Researcher: The target is a thioredoxin domain-containing protein from Mortierellaceae.

Target sequence: MAPQIASIIVECRSQEQLEQIIQNTKKVVVLYYSYAMPWGKIAEHKMHVCARALEKGNITTIPFVLVNYAEFYEYGGKIEVQPSTMIKYAAYVDGVERQTTGNSAELEGLVTGLL

Starting minibinder: NEFGGLTEDQILDIVEKVGKEVYGMPLEKALERAREVAEEKGAPKLYRVLKIIIEAIFNPKSPDVVEEILKEINQ

Backbone model:
Amino acid sequence: MAPQIASIIVECRSQEQLEQIIQNTKKVVVLYYSYAMPWGKIAEHKMHVCARALEKGNITTIPFVLVNYAEFYEYGGKIEVQPSTMIKYAAYVDGVERQTTGNSAELEGLVTGLL
Amino acid sequence: NEFGGLTEDQILDIVEKVGKEVYGMPLEKALERAREVAEEKGAPKLYRVLKIIIEAIFNPKSPDVVEEILKEINQ
């Protein structure tokens, strides 16, 4: 992995860290993914592109969080029977999950809805 | 022209969708579906990009698929 890009994108290393970020940040977008699925890298790439676009527009108040759920969550136990949901973007506002999508084509709309 | 007027973002969307669609298919069927998609989009070079995601499904030790896809798009 290239060095982390600024404060906008955070690689989450534990469930406790994830919960703290969600509770302490007004708006946050989380990508739940697994490197075992090749399209997971596409989802990550689109998140980087989106984060760079916001930074270019001087919007630095919405961090993006990466969670590789195959490594520290049992979340995938239900998802492995539904391949179309093996990635998930979730937008949180004031600690509350507002919107989700399993389709990276909808990421831009999900982020725009937070502005 | 060679990608049928598709943008980079549109190509990545198609690659993700096709990858999910062909997951679990035999390789030959997955490649056949990729050819159909490339023809439907009028984008003959799209097949080369779709092969990248398909081969990554069947060979988990593959390199970064995004890097390979972007190289193919920008040739």

All structures and binding effects here are computed predictions, not measurements.

In the binder, Ile53 and Ala56 touch target Pro38, and Val66 touches target Lys41, Ile42 and His45. What's the predicted binding outcome of Ile53→Leu + Ala56→Leu + Val66→Leu?

Modeller: A large reduction. No reliable complex emerges. The leucines may crowd the interface, but no single edit can be blamed.

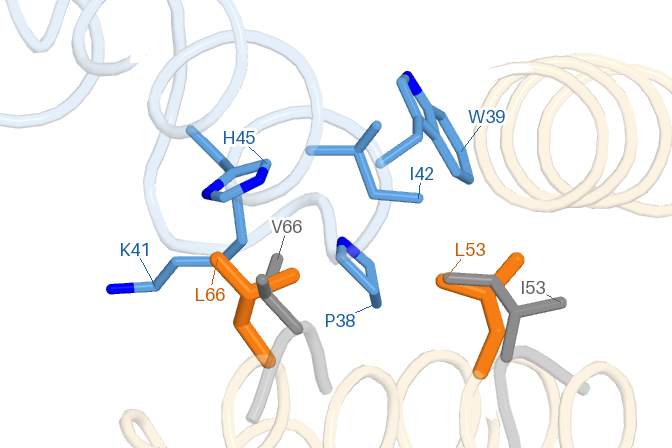
Val66→Leu and Ile53→Leu near target Pro38, Trp39 and Ile42, with old side chains gray, new ones orange and target residues blue. Throughout, dashed lines are the polar contacts of just the one model drawn; the discussion ignores those that don't recur across predictions.

Researcher: Leu12, in the binder's first helix, grazes target Ile42, His45 and Lys46. Is Leu12→Ile likely to gain or lose affinity?

Modeller: Likely to lose it. Ile12 hardly reaches the target, binder Glu16 loses contact with target Trp39 and Ser104's backbone, and binder Val65 leaves target Pro38. Branching close to the backbone may shift how the helix sits.

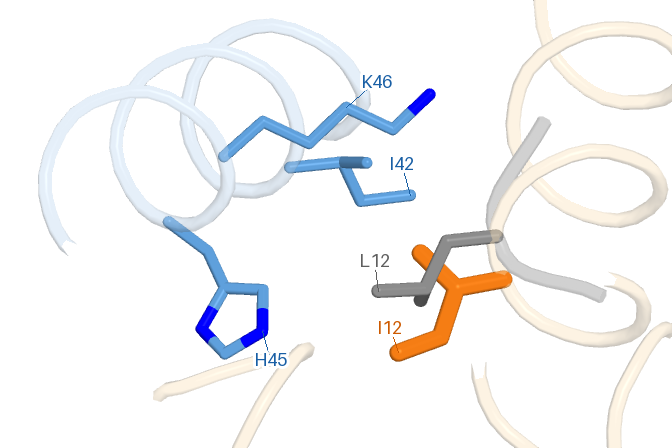
Leu12→Ile beside target Ile42, His45 and Lys46.

Researcher: Binder Glu16 touches target Trp39 and Ile42 and hydrogen-bonds to Ser104, while binder Val65 touches target Pro38. Is Leu12→Ile + Glu16→Arg + Val65→Ile predicted to bind more tightly than the parent sequence?

Modeller: No, far less tightly, with no dependable placement on the target. Ile12 is already unfavorable alone, and reversing the charge at 16 may add to that.

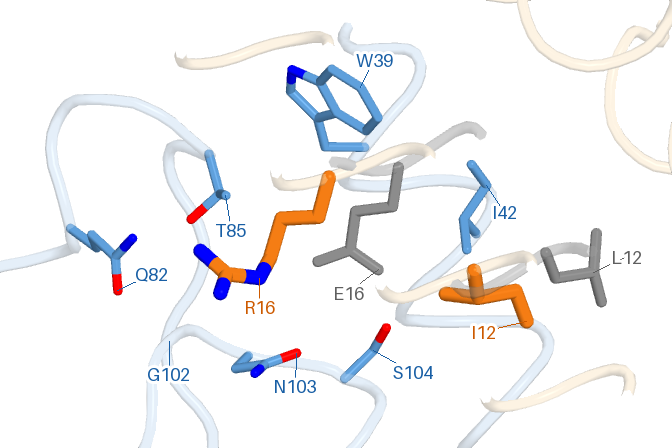
Glu16→Arg and Leu12→Ile near target Trp39, Ile42 and Ser104.

Researcher: Should I expect Leu12→Phe, at that same lightly touching position, to leave binding intact or change it?

Modeller: Expect it to stay intact. The ring rests against target Ile42 and His45, so there seems to be room, but filling it brings no clear benefit. Leu12 stays.

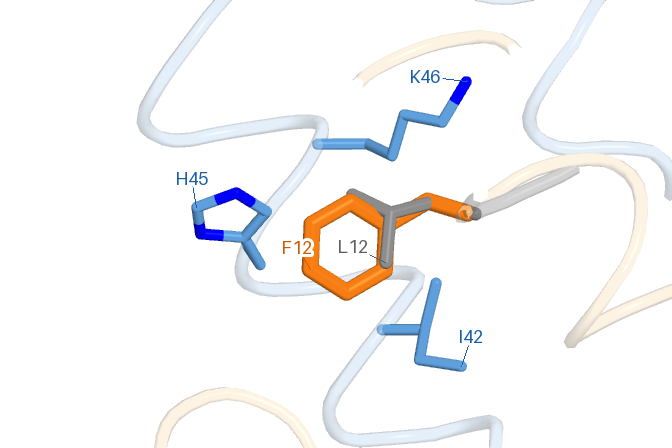
Leu12→Phe beside target Ile42, His45 and Lys46.

Researcher: Binder Asp13 forms a salt bridge with target Lys46 and touches Ala105. What's the predicted outcome of Asp13→Asn?

Modeller: An improvement, and this becomes the parent sequence. Asn13 hydrogen-bonds to Lys46 and still touches Ala105. A neutral amide may be cheaper to shield from water than a carboxylate while still satisfying the lysine.

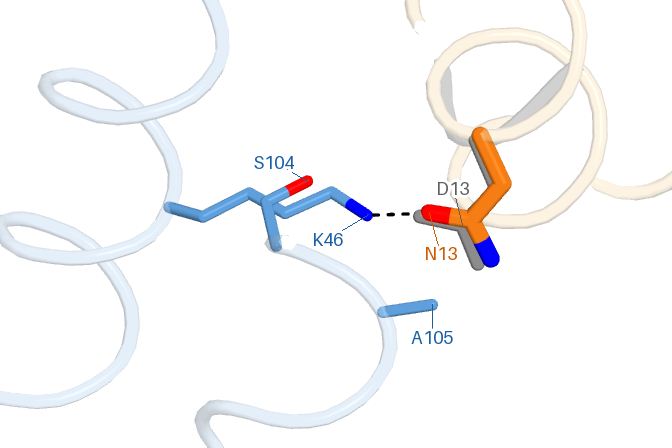
Asp13→Asn beside target Lys46, Ser104 and Ala105.

Researcher: Alongside Asn13's contacts, binder Tyr23 lies against target Trp39, and binder Ala56 against target Pro38. Is Asn13→Gln + Tyr23→Trp + Ala56→Arg likely to gain or lose affinity?

Modeller: Likely to lose a great deal. Each keeps its packing partner, but Gln13 lacks the bond to target Lys46, and binder Glu16 loses its bond to target Ser104's backbone. The larger side chains may together disturb the polar contacts.

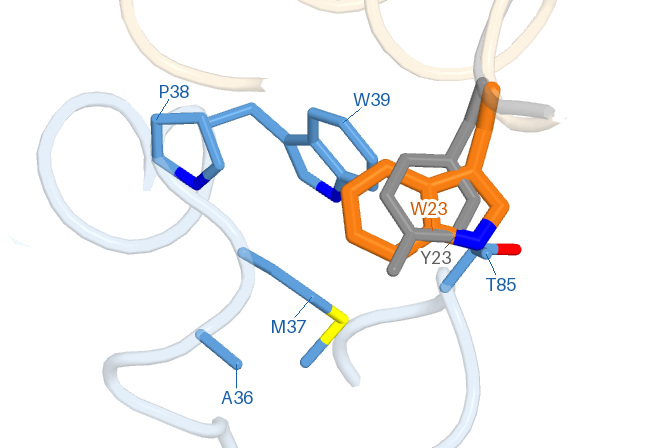
Tyr23→Trp near target Met37, Pro38, Trp39 and Thr85.

Researcher: Gly24, in a binder loop, has no consistent target contact. Is Gly24→Asn predicted to bind more tightly than the parent sequence?

Modeller: No, about as tightly. Asn24 also stays clear of the target, which probably explains the indifference. Gly24 stays.

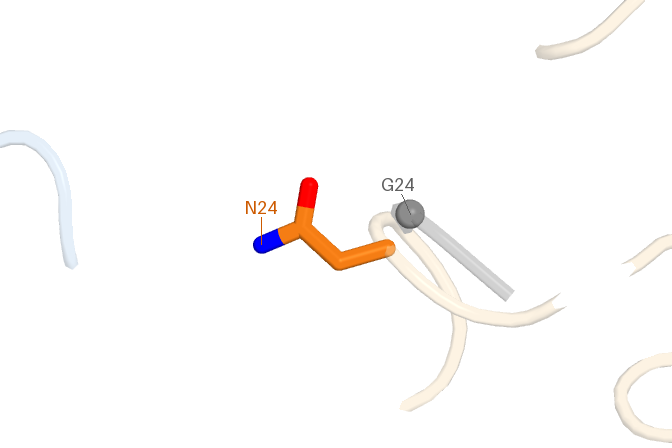
Gly24→Asn, with no target residue close enough to draw.

Researcher: Binder Lys20 touches target Trp39 and Met86 and hydrogen-bonds to Gly102's backbone. Should I expect Lys20→Arg to leave binding intact or change it?

Modeller: Expect a change for the worse. Arg20 touches target Trp39 and Thr85 but lacks the Gly102 bond. Binder Glu16 gains contact with target Ile42 while losing its bond to Ser104's backbone. In this sequence, arginine seems to unsettle the neighboring hydrogen bonds.

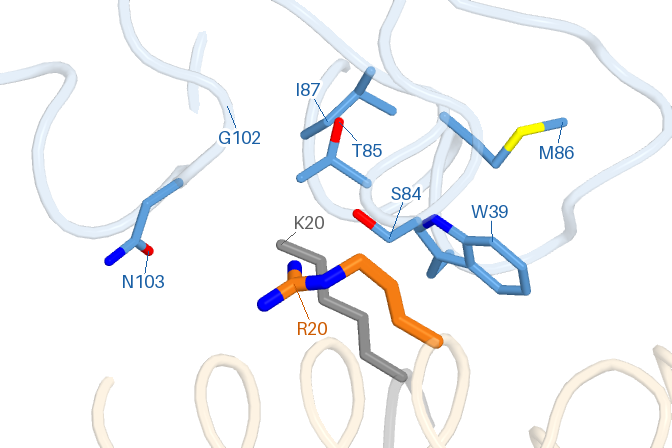
Lys20→Arg near target Trp39, Thr85, Met86 and Gly102.

Researcher: Binder Asp9 forms a salt bridge with target Lys46. In the third helix, Ile53 touches target Pro38, and Ile57 touches target Pro38 and Trp39. What's the predicted outcome of Asp9→Glu + Ile53→Phe + Ile57→Trp?

Modeller: A large reduction. Glu9 loses the bridge and sits near target Glu108, a like charge. Both rings reach target Pro38 and Trp39, but binder Ala56 leaves Pro38 and binder Glu16 loses its backbone bond to target Ser104. Repulsion and crowding could both contribute.

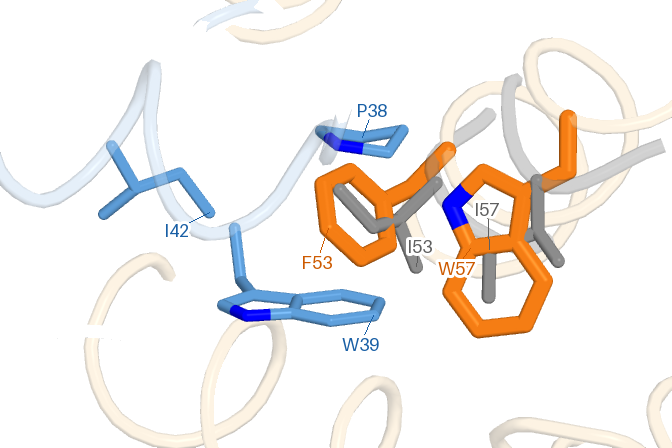
Ile53→Phe and Ile57→Trp near target Pro38, Trp39 and Ile42.

Researcher: Binder Val15 touches target Ile42, while binder Asn1 and Leu27 make no lasting target contact. Is Asn1→Ser + Val15→Ala + Leu27→Tyr likely to gain or lose affinity?

Modeller: Likely to gain, and all three enter the parent sequence. Ala15 only brushes Ile42, Ser1 and Tyr27 stay off the target, and binder Ile53 now reaches target Trp39. The helices may settle differently, but the contacts don't show which edit helps.

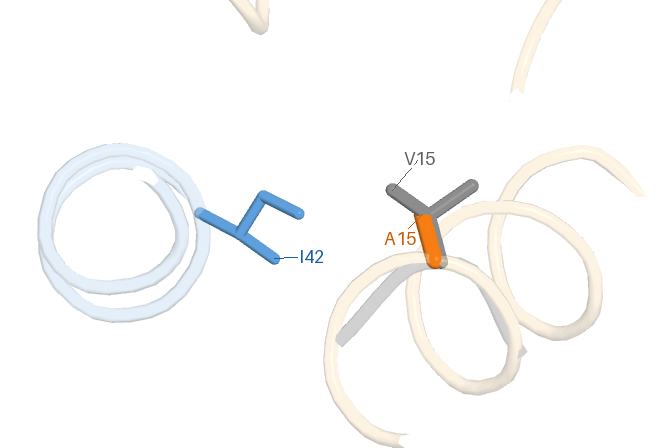
Val15→Ala beside target Ile42.

Researcher: Binder Glu16 now touches target Trp39 and Ser104, hydrogen-bonding to the serine's side chain and backbone. Is Glu16→Ile predicted to bind more tightly than the parent sequence?

Modeller: Yes, more tightly, so it carries forward. Ile16 nestles against target Trp39, Ile42 and Ala43. Binder Asn13 takes over hydrogen bonding to Ser104, and binder Tyr23 reaches target Met37. This nonpolar patch probably suits a hydrocarbon better than a partly buried charge.

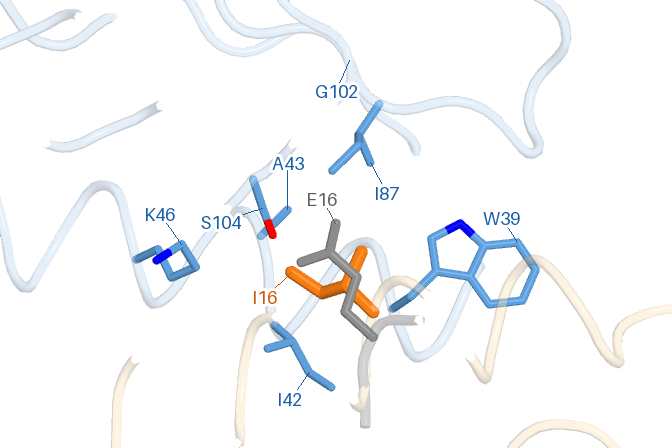
Glu16→Ile among target Trp39, Ile42, Ala43 and Ser104.

Researcher: In this parent sequence, Lys20 touches just target Trp39. Should I expect Lys20→Arg to leave binding intact or change it here?

Modeller: Expect it to stay intact. Arg20 keeps Trp39 and hydrogen-bonds to the backbone of target Thr85 and Gly102, without a net gain. Its earlier cost may have depended on Glu16, whose bonding is no longer there to disturb. Lys20 stays.

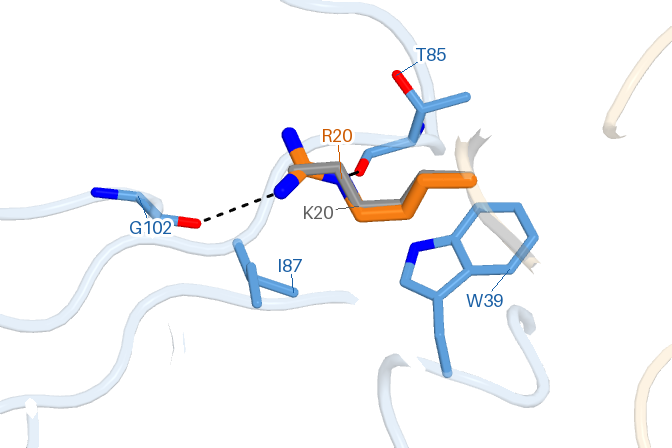
Lys20→Arg near target Trp39, Thr85 and Gly102.

Researcher: Val65, in the binder's fourth helix, touches target Pro38 and Lys41. What's the predicted outcome of Val65→Tyr?

Modeller: A reduction. Tyr65 keeps both partners, but binder Ile53 loses target Trp39. The bulky ring may push the neighboring helix slightly away.

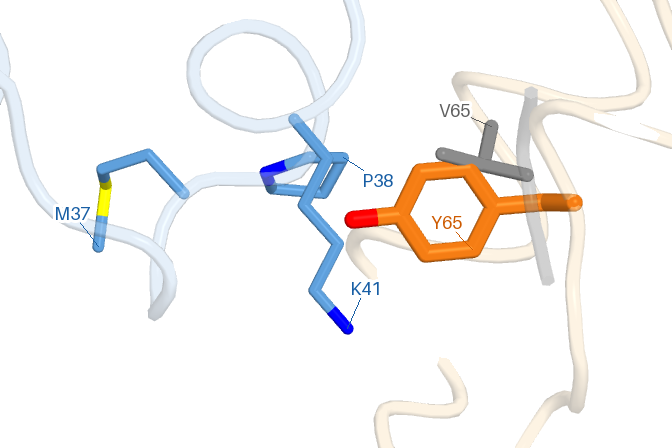
Val65→Tyr near target Met37, Pro38 and Lys41.

Researcher: Binder Ile16 sits against target Trp39, Ile42 and Ala43. Is Ile16→Phe likely to gain or lose affinity?

Modeller: Likely to lose it. Phe16 keeps those partners and extends to target Ile87, Gly102, Asn103 and Ser104. However, binder Asn13 no longer packs against Ser104, and binder Ile69 leaves target Ile42. The ring probably overfills the site at its neighbors' expense.

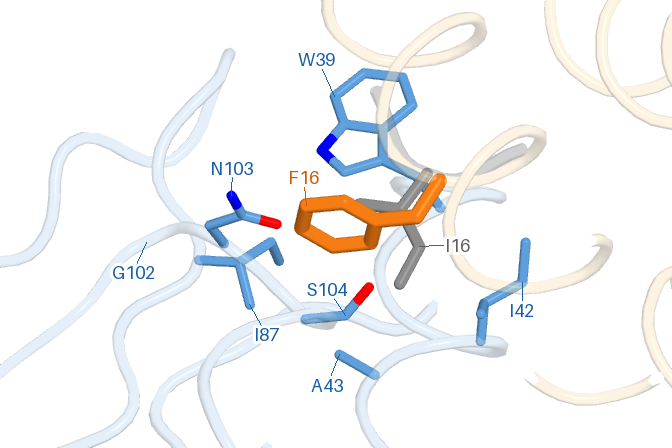
Ile16→Phe among target Trp39, Ile42, Ala43, Ile87 and Ser104.

Researcher: Returning to binder Val65, against target Pro38 and Lys41, is Val65→Ile predicted to bind more tightly than the parent sequence?

Modeller: No, about as tightly. Ile65 keeps Pro38 but not Lys41. A modest enlargement seems tolerable where tyrosine is not. Val65 stays.

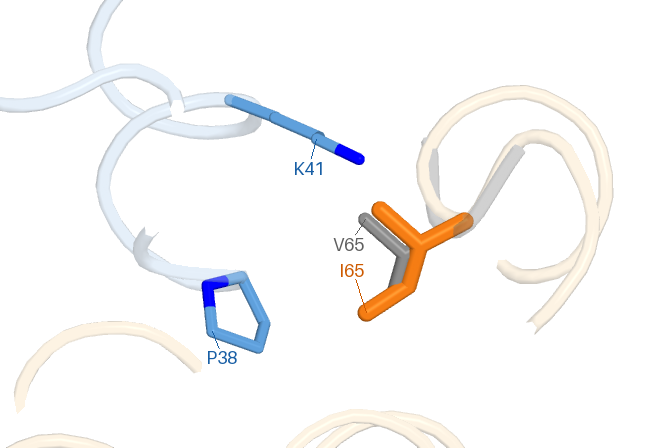
Val65→Ile beside target Pro38 and Lys41.

Researcher: Binder Ile53 touches target Pro38 and Trp39. Should I expect Ile53→Val to leave binding intact or change it?

Modeller: Expect it to stay intact, although Val53 merely skims target Pro38 and Ile42. Neighbors such as binder Ile57 may cover this patch well enough. Ile53 stays.

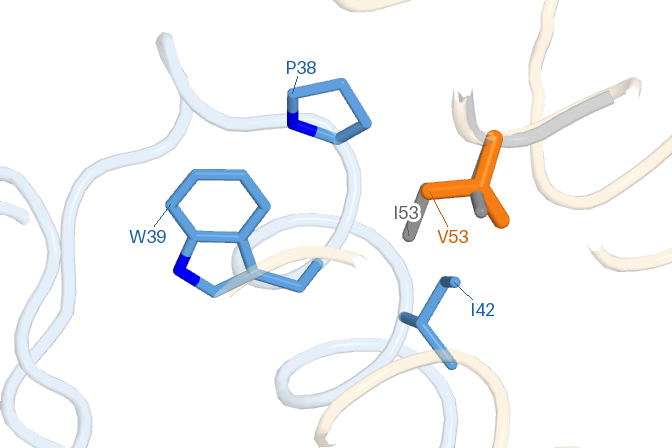
Ile53→Val near target Pro38, Trp39 and Ile42.

Researcher: Binder Leu12 now touches target Ile42. Binder Asn13 hydrogen-bonds to target Lys46 and Ser104, and binder Val66 touches target Lys41, Ile42 and His45. What's the predicted outcome of Leu12→Asp + Asn13→Arg + Val66→Ile?

Modeller: A large reduction, with no trustworthy bound arrangement. A charge beside Ile42, a positive group near Lys46 and extra bulk at 66 are all plausible causes that this design cannot separate.

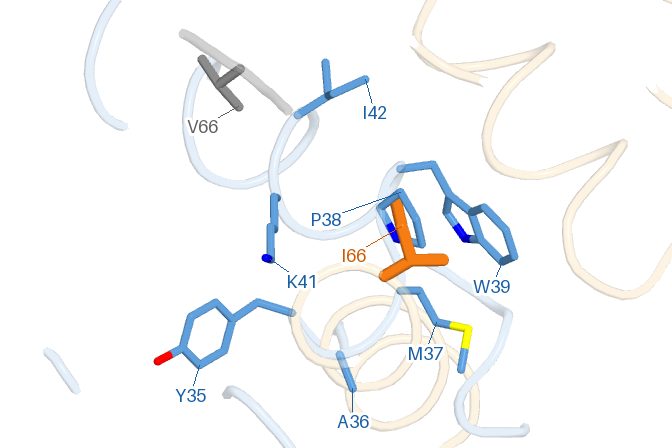
Val66→Ile near target Pro38, Lys41 and Ile42, with the variant overlaid on the parent sequence's pose.

Researcher: Binder Ile16 covers target Trp39, Ile42 and Ala43, binder Phe58 has no regular target contact, and binder Leu70 grazes target His45. Is Ile16→Glu + Phe58→Ala + Leu70→Phe likely to gain or lose affinity?

Modeller: Likely to lose it. Glu16 bonds to target Ser104 again, but leaves Ile42 and Ala43, and binder Asn13 loses its hold on Ser104. Phe70 rests on His45, Ala58 stays off the target, and binder Val65 leaves target Lys41. This fits the earlier preference for Ile16, though the other edits may contribute.

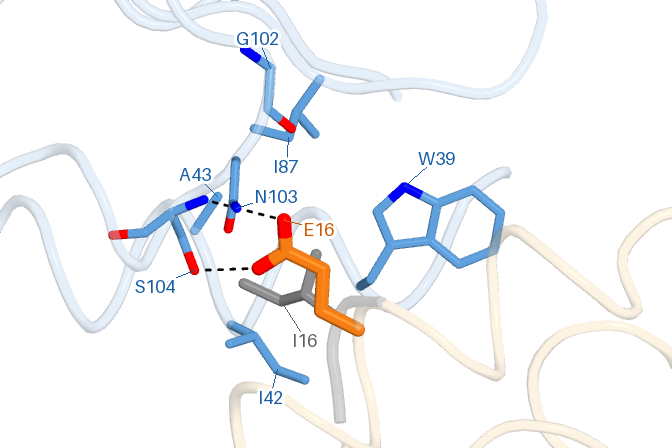
Ile16→Glu among target Trp39, Ile42, Ala43 and Ser104.

Researcher: Which design is best overall?

Modeller: The one carrying Asn1→Ser + Asp13→Asn + Val15→Ala + Glu16→Ile + Leu27→Tyr. It is predicted to bind far better than the start, with a confidently modelled interface.

Final sequence: SEFGGLTEDQILNIAIKVGKEVYGMPYEKALERAREVAEEKGAPKLYRVLKIIIEAIFNPKSPDVVEEILKEINQ

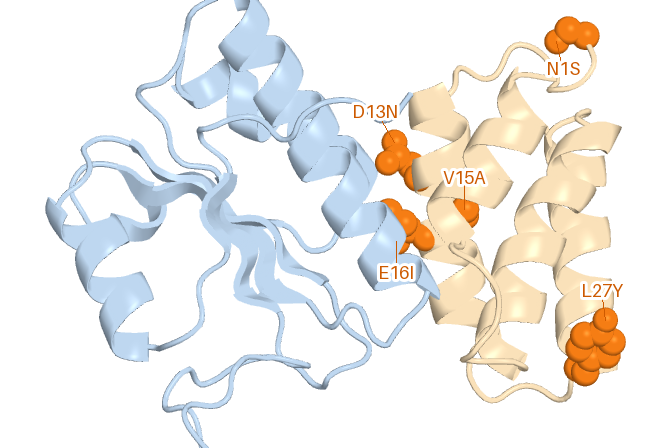
The final complex, with the target pale blue, the binder pale orange and side chains that differ from the start as orange spheres.

Researcher: What does this target want from a binder?

Modeller: The predictions favor closely fitting nonpolar side chains around target Pro38, Trp39 and Ile42. Binder position 16 prefers isoleucine to either glutamate or phenylalanine. Binder Leu12, Ile53, Ala56, Ile57, Val65, Val66 and Ile69 complete the aliphatic surface, while Tyr23 and Lys20 lie against target Trp39.

At the polar edge, they favor a neutral Asn13 bonding to target Lys46 and Ser104. Binder Asp9 also pairs with Lys46, though it lies near the like charge of target Glu108.

They disfavor isoleucine at binder position 12, aromatic bulk at 16 or 65, and enlarging several interface residues together. Added contacts bring no predicted benefit when they cost the neighbors their fit.